# Shaping a nanobody against a bacterial copper chaperone

The surface this nanobody covers is a patchwork of helices and loops on a copper chaperone from a Saprospirales bacterium. One part holds a pair of cysteines among aromatic rings and glycines, while the other is rich in positively charged arginines.

The target sequence: MKSIILFFSIIAMGFSANAQYDHFSVRVDGLGCSFCAYGIESKFNELDGIKDIEVDLSSGTVTYKVSAGMEMDYELVKKMVDEAGYTTISVAIERADGTSGEYKVKKASDEAKMREASVKVYGNCGMCKDRIEKAALSVRGVESAKWDAESQTLEVIYNADRTNLNRVHRAVARVGHDTDEVTARDRVYNNLQECCKYERRD

The starting nanobody: QVQLQESGGGLVQAGGSLRLSCAASGNTISNMPVGWYRQAPGKEREFVAGIRGDLAVYADSVKGRFTISRDNAKNTVYLQMNSLKPEDTAVYYCAAYDTYEEYEYWGQGTQVTVSS

Modelled complex:
Amino acid sequence: MKSIILFFSIIAMGFSANAQYDHFSVRVDGLGCSFCAYGIESKFNELDGIKDIEVDLSSGTVTYKVSAGMEMDYELVKKMVDEAGYTTISVAIERADGTSGEYKVKKASDEAKMREASVKVYGNCGMCKDRIEKAALSVRGVESAKWDAESQTLEVIYNADRTNLNRVHRAVARVGHDTDEVTARDRVYNNLQECCKYERRD
Amino acid sequence: QVQLQESGGGLVQAGGSLRLSCAASGNTISNMPVGWYRQAPGKEREFVAGIRGDLAVYADSVKGRFTISRDNAKNTVYLQMNSLKPEDTAVYYCAAYDTYEEYEYWGQGTQVTVSS
């Protein structure tokens, strides 16, 4: 008889908690430190209407729900993540009306895995530069190698997941140039052009 | 590898100030998130303050009283603690997170004791 009773029946007629809310699952790059949850939760809590924020540091995922009437889209999510100082990898949205989608913003930057290092590499001339840099670049995972004869320093940028600095030392030594950690074989060093030879360590 | 050493702890009266330092050696921490944590006797370790790039984050209990900062030239992170309270008494630890290794380096801790 009364419309109020019908609304109670409608609430019971199969609306789940999901039917009242849009569900967001956001994958975030750089979300692995012990305090990262505080930073991103603080930013998301600035917006009224976000509920049940959870951060899973092991997967780098933030999940939450929003009332179905709110217009929250991928653009707003990306903005909030950017303002918290992180990078959005993807946003998965499950709308209360049953529609869903996943928006991939961009591949996670490899810069977070990249290391810069300085390697002491002995050499004497411009031909040394080419040989040393080519040897370092031959190591899988090295993205940049620049050697300076004045400082005798090789500046390396490398992916720490794929290689390590010891492999760079060994690669350079294999082509005849000593480093501060690895001595080149005498035969290879002695076959260098004379302008590439230097006073070797005892 | 990164080694972290905290210093600057000690005994201070309520309302006083201390400045903690987290000095890193072995490798730079300039590109790493760094956090301060504390553990009072019989309690679990809790977050105090963290810095990532130029962005600072604070636990509610210390907001407005503590300031985290970074000096990349000295490879050091600081925690300025003002208006100290007896409940701030704890061992304070710093930790630096290496995103490449997915590993968190921890210092040995420094004791802060705030007397009434």

On the target, the first part includes C33, F35, C36 and Y86, and the second includes R140, R167, R170 and R174. Numbering runs sequentially along each chain and follows no antibody scheme. All the structures and outcomes here are predicted by a model, and none comes from an experiment.

Each round makes a few swaps in the template, meaning the best design so far. The swaps fall in the nanobody's binding loops, CDR1, CDR2 and CDR3.

1. What happens with P to L at position 33 in CDR1 and Y to V at position 97 in CDR3? Predicted affinity falls. Neither the starting design nor this variant can be placed reliably on the target, so contacts cannot say whether the rigid proline or the aromatic tyrosine is missed.

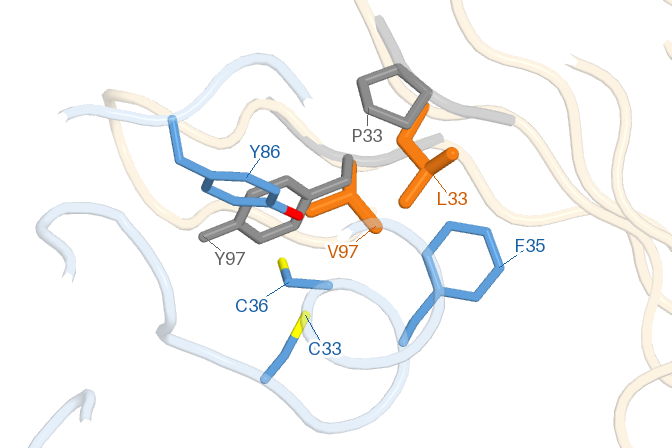
P to L at position 33 and Y to V at position 97 near target C33, F35 and Y86, with old side chains gray, new ones orange and target residues blue. These views use one predicted model apiece and draw its polar contacts as dashes; the discussion ignores those that don't recur across predictions.

2. How about Y to R at position 58 in CDR2 and Y to F at position 100 in CDR3? The prediction is about level, and the template stays. One swap adds a positive charge and the other removes a hydroxyl, but no dependable binding arrangement emerges.

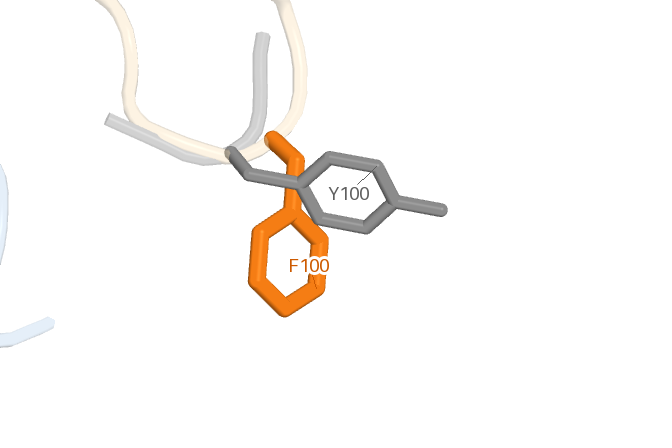
Y to F at position 100, with no target residue near enough to draw.

3. Does L to I at position 55 in CDR2, with Y to D at position 100, make a difference? Predicted affinity holds roughly steady, so neither is kept. An acid might seem a natural partner for the target's arginines, yet the binder's placement remains uncertain.

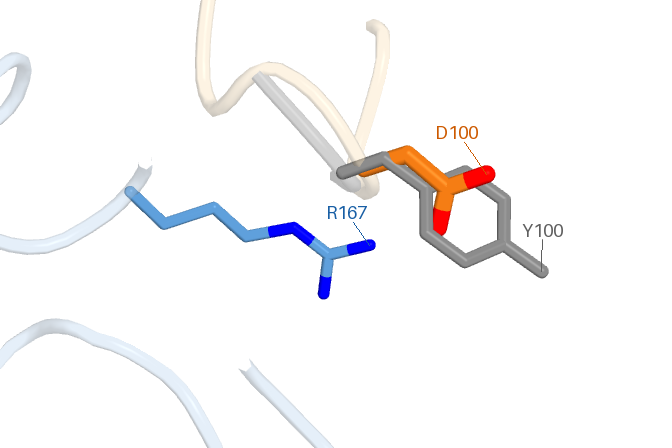
Y to D at position 100, beside target R167.

4. What if Y to D at position 100 comes with E to D at position 102? This pair roughly ties with the template in silico and is set aside. CDR3 gains one acid and has another shortened, still without a trustworthy interface to inspect.

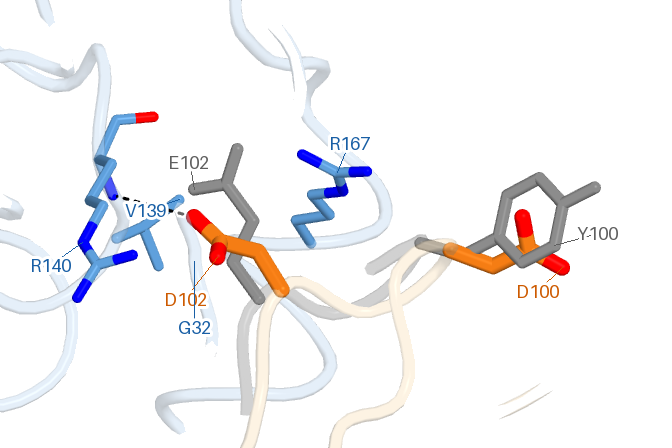
Y to D at position 100 and E to D at position 102, with target G32, V139, R140 and R167.

5. What comes of G to T at position 35, Y to S at position 58 and D to Q at position 98? The trio is expected to hurt. It changes all three loops, and with no reliable placement before or after, the cause stays open.

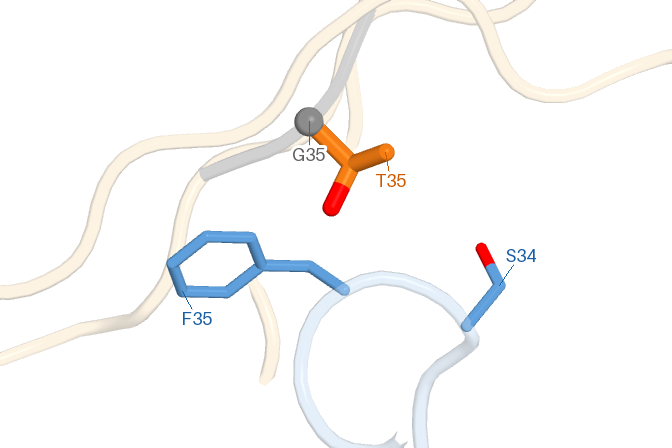
G to T at position 35, next to target S34 and F35.

6. How does the binder take P to Y at position 33, plus R to L at position 52 and V to S at position 57 in CDR2? It underperforms in silico. CDR1 gains an aromatic ring and CDR2 loses a charge, but the modelled complex is too uncertain to link either to the result.

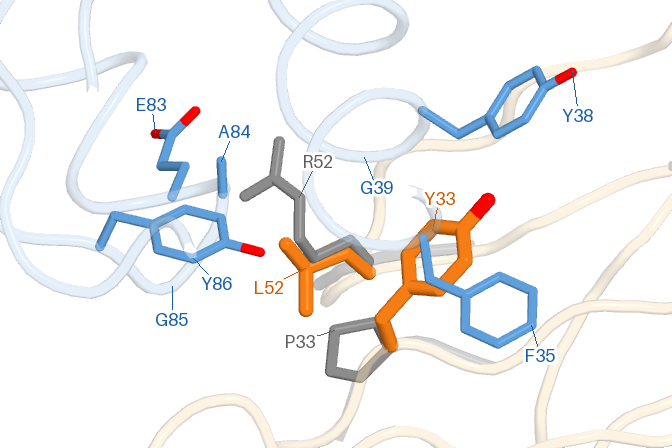
R to L at position 52 and P to Y at position 33, near target F35, Y38, A84 and Y86.

7. And P to L at position 33, G to I at position 35 and R to K at position 52? Predicted affinity falls, leaving the starting design as the template. Proline and glycine both shape the backbone, so replacing them may disturb CDR1, though there are no credible contacts to check this against.

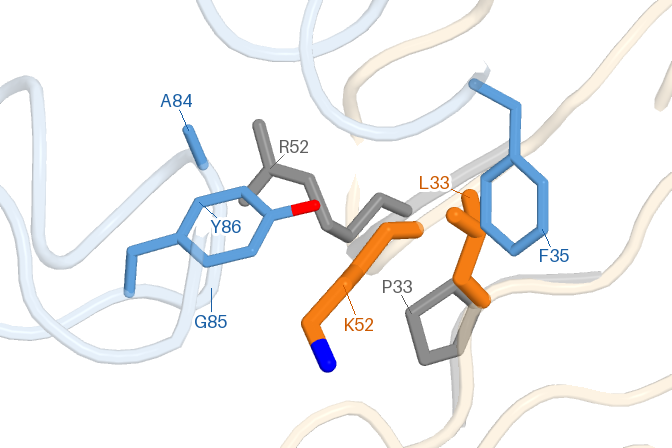
R to K at position 52 and P to L at position 33, with target F35, A84, G85 and Y86.

8. What follows from T to W at position 99, Y to D at position 100 and E to G at position 102, all in CDR3? Predicted affinity rises, and this becomes the template. The binder now has a credible placement. Its W99 lies against target R140, and their backbones share a hydrogen bond. Its D100 rests on target R167, while its G102 grazes target S138, V139 and R174. Tryptophan's broad ring suits an arginine neighbor, and glycine may let the loop settle close. The aspartate brought no gain in earlier combinations, which suggests the other swaps matter, but none is isolated.

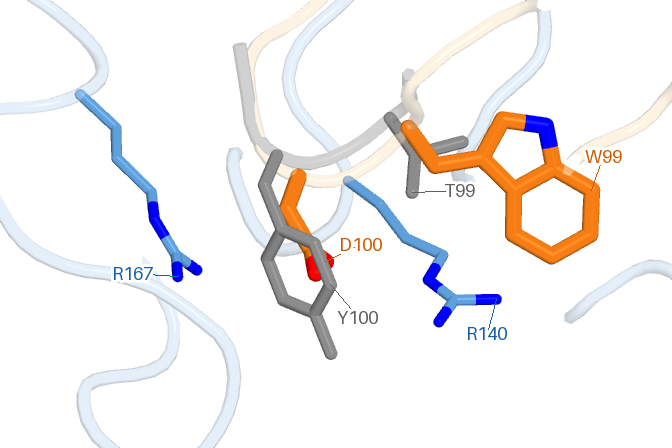
Y to D at position 100 and T to W at position 99, with target R140 and R167.

9. Where do G to R at position 50 in CDR2 and Y to N at position 97 lead? Predicted affinity falls sharply, and the placement becomes uncertain again. In the template, binder G50 only brushes target F35, while binder Y97 sits against target G32 and C33 and hydrogen bonds to the backbone of target S138. Asparagine is probably too short to span those sites, and arginine may be unwelcome beside a hydrophobic ring.

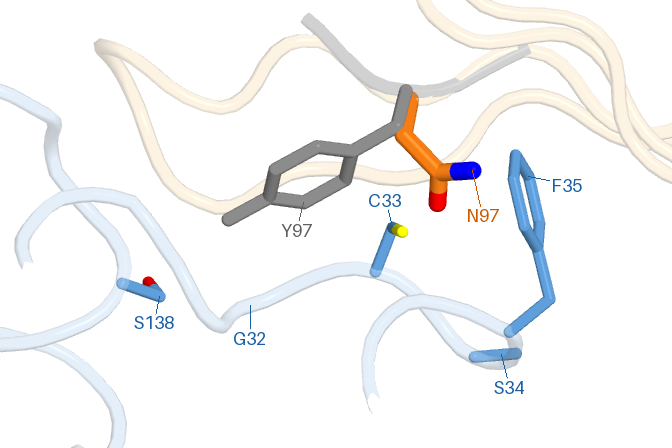
Y to N at position 97, overlaid on the template's pose near target G32, C33 and S138.

10. What about G to Y at position 50 and R to N at position 52? The pair outperforms the template in silico and is carried forward. Where glycine hardly reached, binder Y50 presses on target F35 and G39 and hydrogen bonds to target Y86. Binder R52 had leaned on target G85 and Y86, bonding to the former's backbone; the asparagine bonds to the backbone of target A84 instead. Binder L55 and V57 also gain contact with target K43 and S42, respectively, and binder Y37 bonds to target S34. Together, the swaps seem to fill a gap and seat CDR2 more closely.

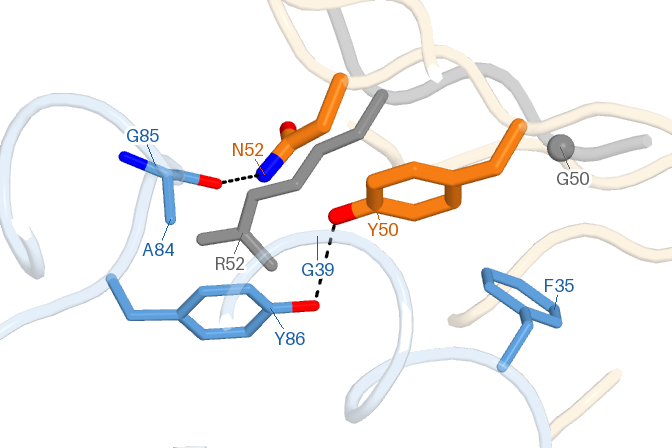
R to N at position 52 and G to Y at position 50, among target F35, G39, A84 and Y86.

11. How do D to S at position 100, G to L at position 102 and E to M at position 104 fare in CDR3? They are expected to hurt badly, and no reliable placement survives. In the template, binder D100 forms salt bridges with target R140 and R167, and binder E104 hydrogen bonds to both the backbone and side chain of target S34. Removing these acids plausibly costs both anchors, while leucine may crowd the glycine's spot.

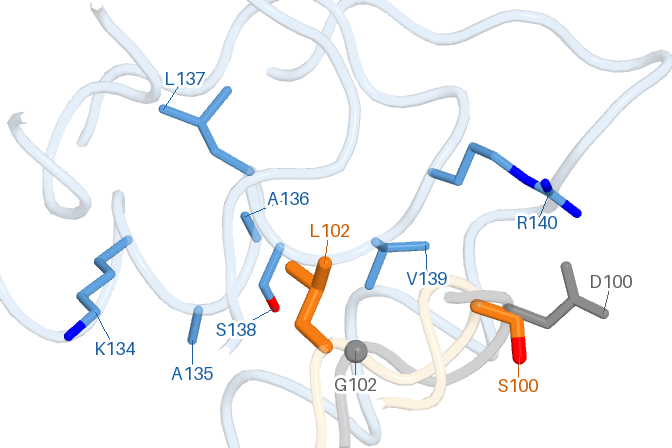
D to S at position 100 and G to L at position 102, overlaid on the template's pose by target S138, V139 and R140.

12. What is the effect of Y to L at position 97, W to I at position 99 and G to W at position 102? Predicted affinity falls steeply, and the binder's position is no longer clear. Leucine cannot supply the tyrosine's side-chain hydrogen bond to target S138, and isoleucine offers less surface than the tryptophan lying on target Y86 and R140. A large ring in place of glycine could also distort the loop.

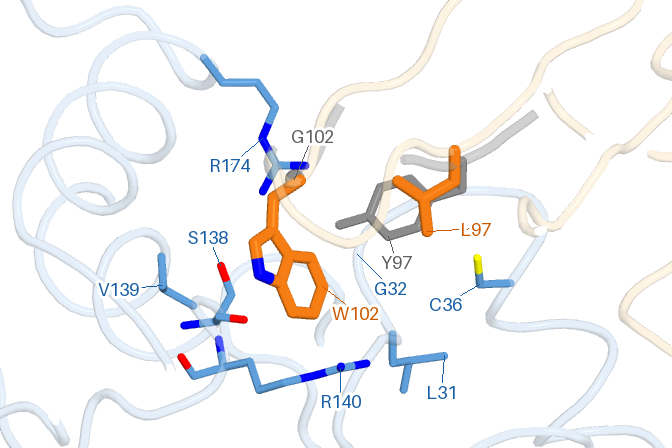
Y to L at position 97 and G to W at position 102, near target G32, C36, S138 and R174.

13. Does anything shift with V to L at position 34 in CDR1 and Y to R at position 97? The variant underperforms in silico. Binder residue 34 skims target F35 either way, and arginine keeps the tyrosine's contacts with target G32, C33, F35 and S138. Elsewhere, however, binder E104 loses its hydrogen bonds to target S34, and binder L55 leaves target K43. The cost may lie in this wider rearrangement.

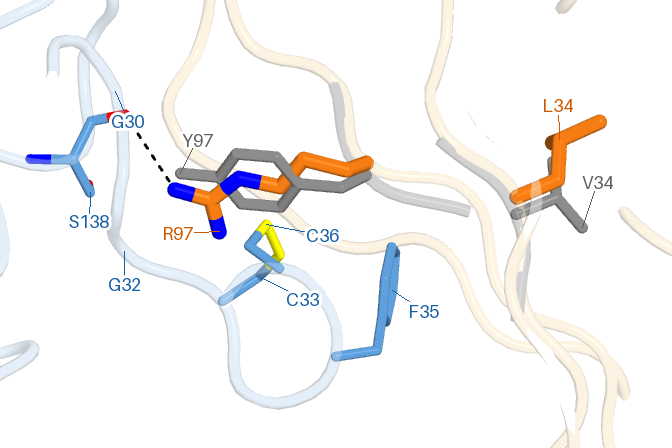
Y to R at position 97 and V to L at position 34, with target G32, C33, F35 and S138.

14. What do M to W at position 32 in CDR1 and D to T at position 54 in CDR2 bring? They are expected to help, and both join the template. Neither position touches the target consistently, before or after. Binder Y97 picks up target C36, while binder P33 eases off target F35 and binder Y37 loses its bond to target S34. These contacts do not explain the gain, though an effect on loop shape is possible.

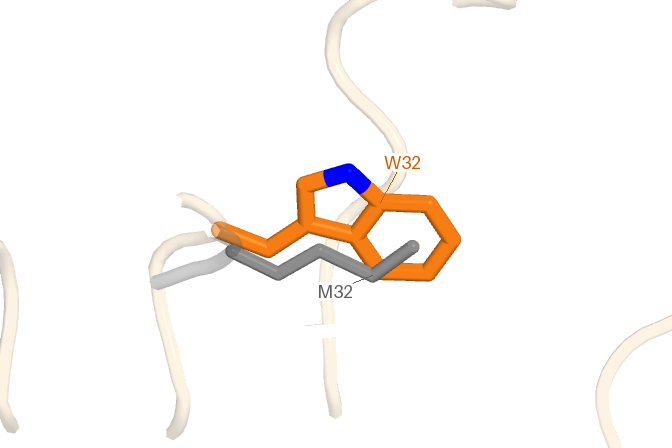
M to W at position 32, with no target residue within drawing range.

15. How does the template respond to N to F at position 52, with E to I at position 101 and G to L at position 102 in CDR3? Predicted affinity falls a long way. Binder E101 had formed salt bridges with target R167, R170 and R174, whereas isoleucine just rests on target A171. Phenylalanine lies along target A84, G85 and Y86 without asparagine's hydrogen bond. Leucine meets target S138, and binder Y97 and W99 lose their bonds to the target backbone. The added hydrophobic contact appears a poor trade for these polar links.

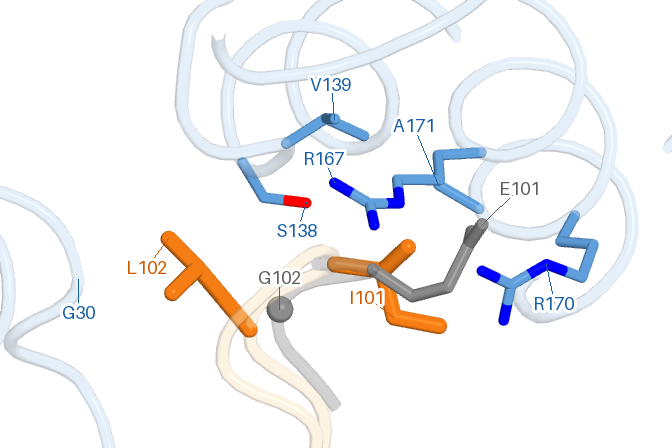
E to I at position 101 and G to L at position 102, near target S138, R167, R170 and A171.

16. What if Y to L at position 97 is paired with E to I at position 104? The design underperforms by a wide margin in silico. Leucine still touches target C33 and F35 but gives up target G32, C36 and the bond to S138. Isoleucine retains only target C33, losing the glutamate's contact with target F35 and its bonds to target S34. Both sites seem to call for reach and a polar tip.

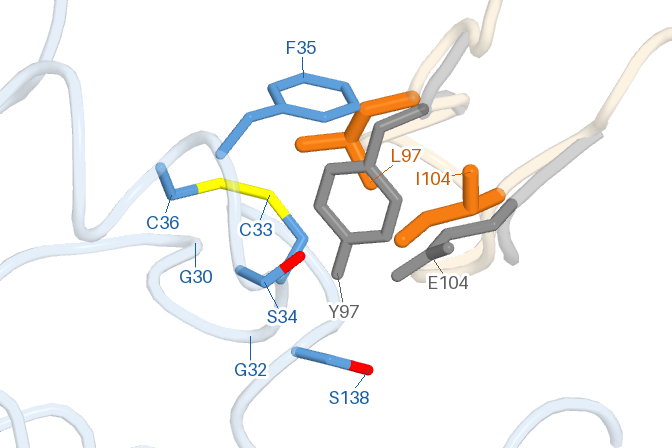
Y to L at position 97 and E to I at position 104, with target C33, S34, F35 and S138.

17. And Y to L at position 97 alongside P to F at position 33? This is expected to hurt greatly. Phenylalanine settles against target F35 and Y86, which proline only grazed, but leucine sheds the same contacts as in the previous round. Binder Y50 also lets go of target F35 and Y86, taking over from binder N52 in bonding to target A84. The new ring may be competing with binder Y50 for space.

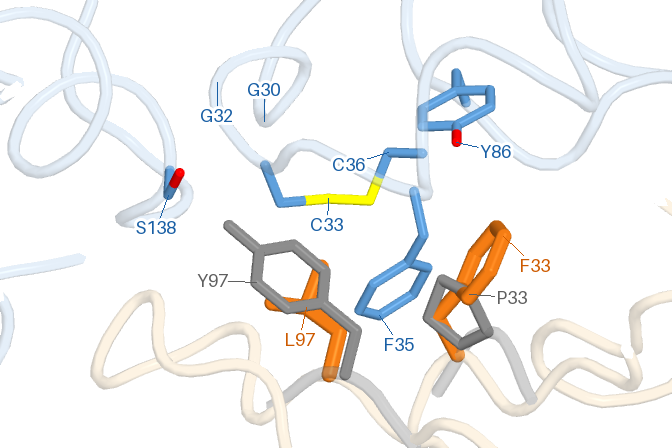
Y to L at position 97 and P to F at position 33, among target C33, F35, Y86 and S138.

18. What results from V to Y at position 34, L to I at position 55 and D to G at position 100? Predicted affinity falls heavily, so the template stands. The tyrosine, like valine, scarcely reaches target F35. Isoleucine keeps target A84 but trades target G39 and K43 for G85, and glycine removes the salt bridge to target R140. Binder Y50 and N52 lose their hydrogen bonds too, so the damage may be shared between CDR2 and CDR3.

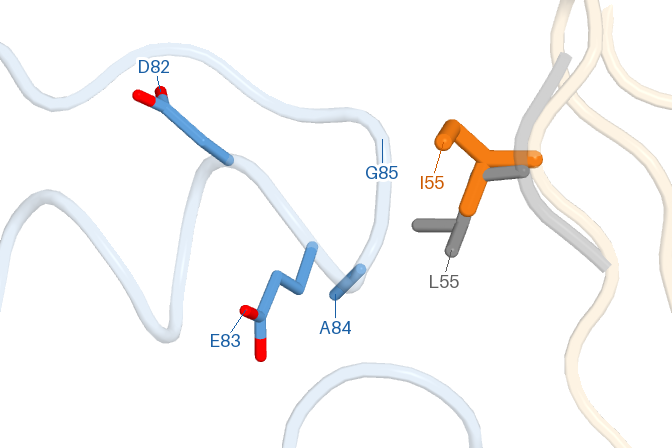
L to I at position 55, beside target E83, A84 and G85.

The best design overall is the one from round 14, which also carries the swaps of rounds 8 and 10. It far outperforms the start in silico, and its predicted interface is moderately confident.

Its sequence: QVQLQESGGGLVQAGGSLRLSCAASGNTISNWPVGWYRQAPGKEREFVAYINGTLAVYADSVKGRFTISRDNAKNTVYLQMNSLKPEDTAVYYCAAYDWDEGYEYWGQGTQVTVSS

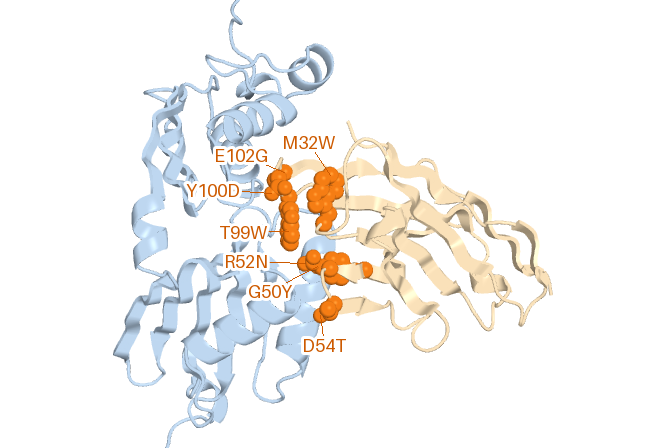
The whole final complex, with the target pale blue, the binder pale orange and side chains that differ from the start as orange spheres.

What does this target want from a binder? Around the target's cysteines and F35, the predictions favor side chains that combine close contact with hydrogen bonding: tyrosines at binder positions 50 and 97, and glutamate at 104. Binder N52 adds a bond to the target backbone, while binder L55, V57 and A95, with framework residues Y37 and F47, supply the surrounding contact.

Facing the target's arginines, the predictions favor a broad aromatic at binder position 99, acids at 100 and 101, and glycine at 102, with binder Y103 lying against target R174. Binder W32 and T54 are favored as a pair despite making no steady contact.

The predictions disfavor designs that replace binder Y97, strip the acids from positions 100, 101 or 104, or put large hydrophobic residues at 33 or 102. Every swap was tested in company, so these preferences are inferences, but they point toward preserving hydrogen bonds and salt bridges over trading them for hydrophobic bulk.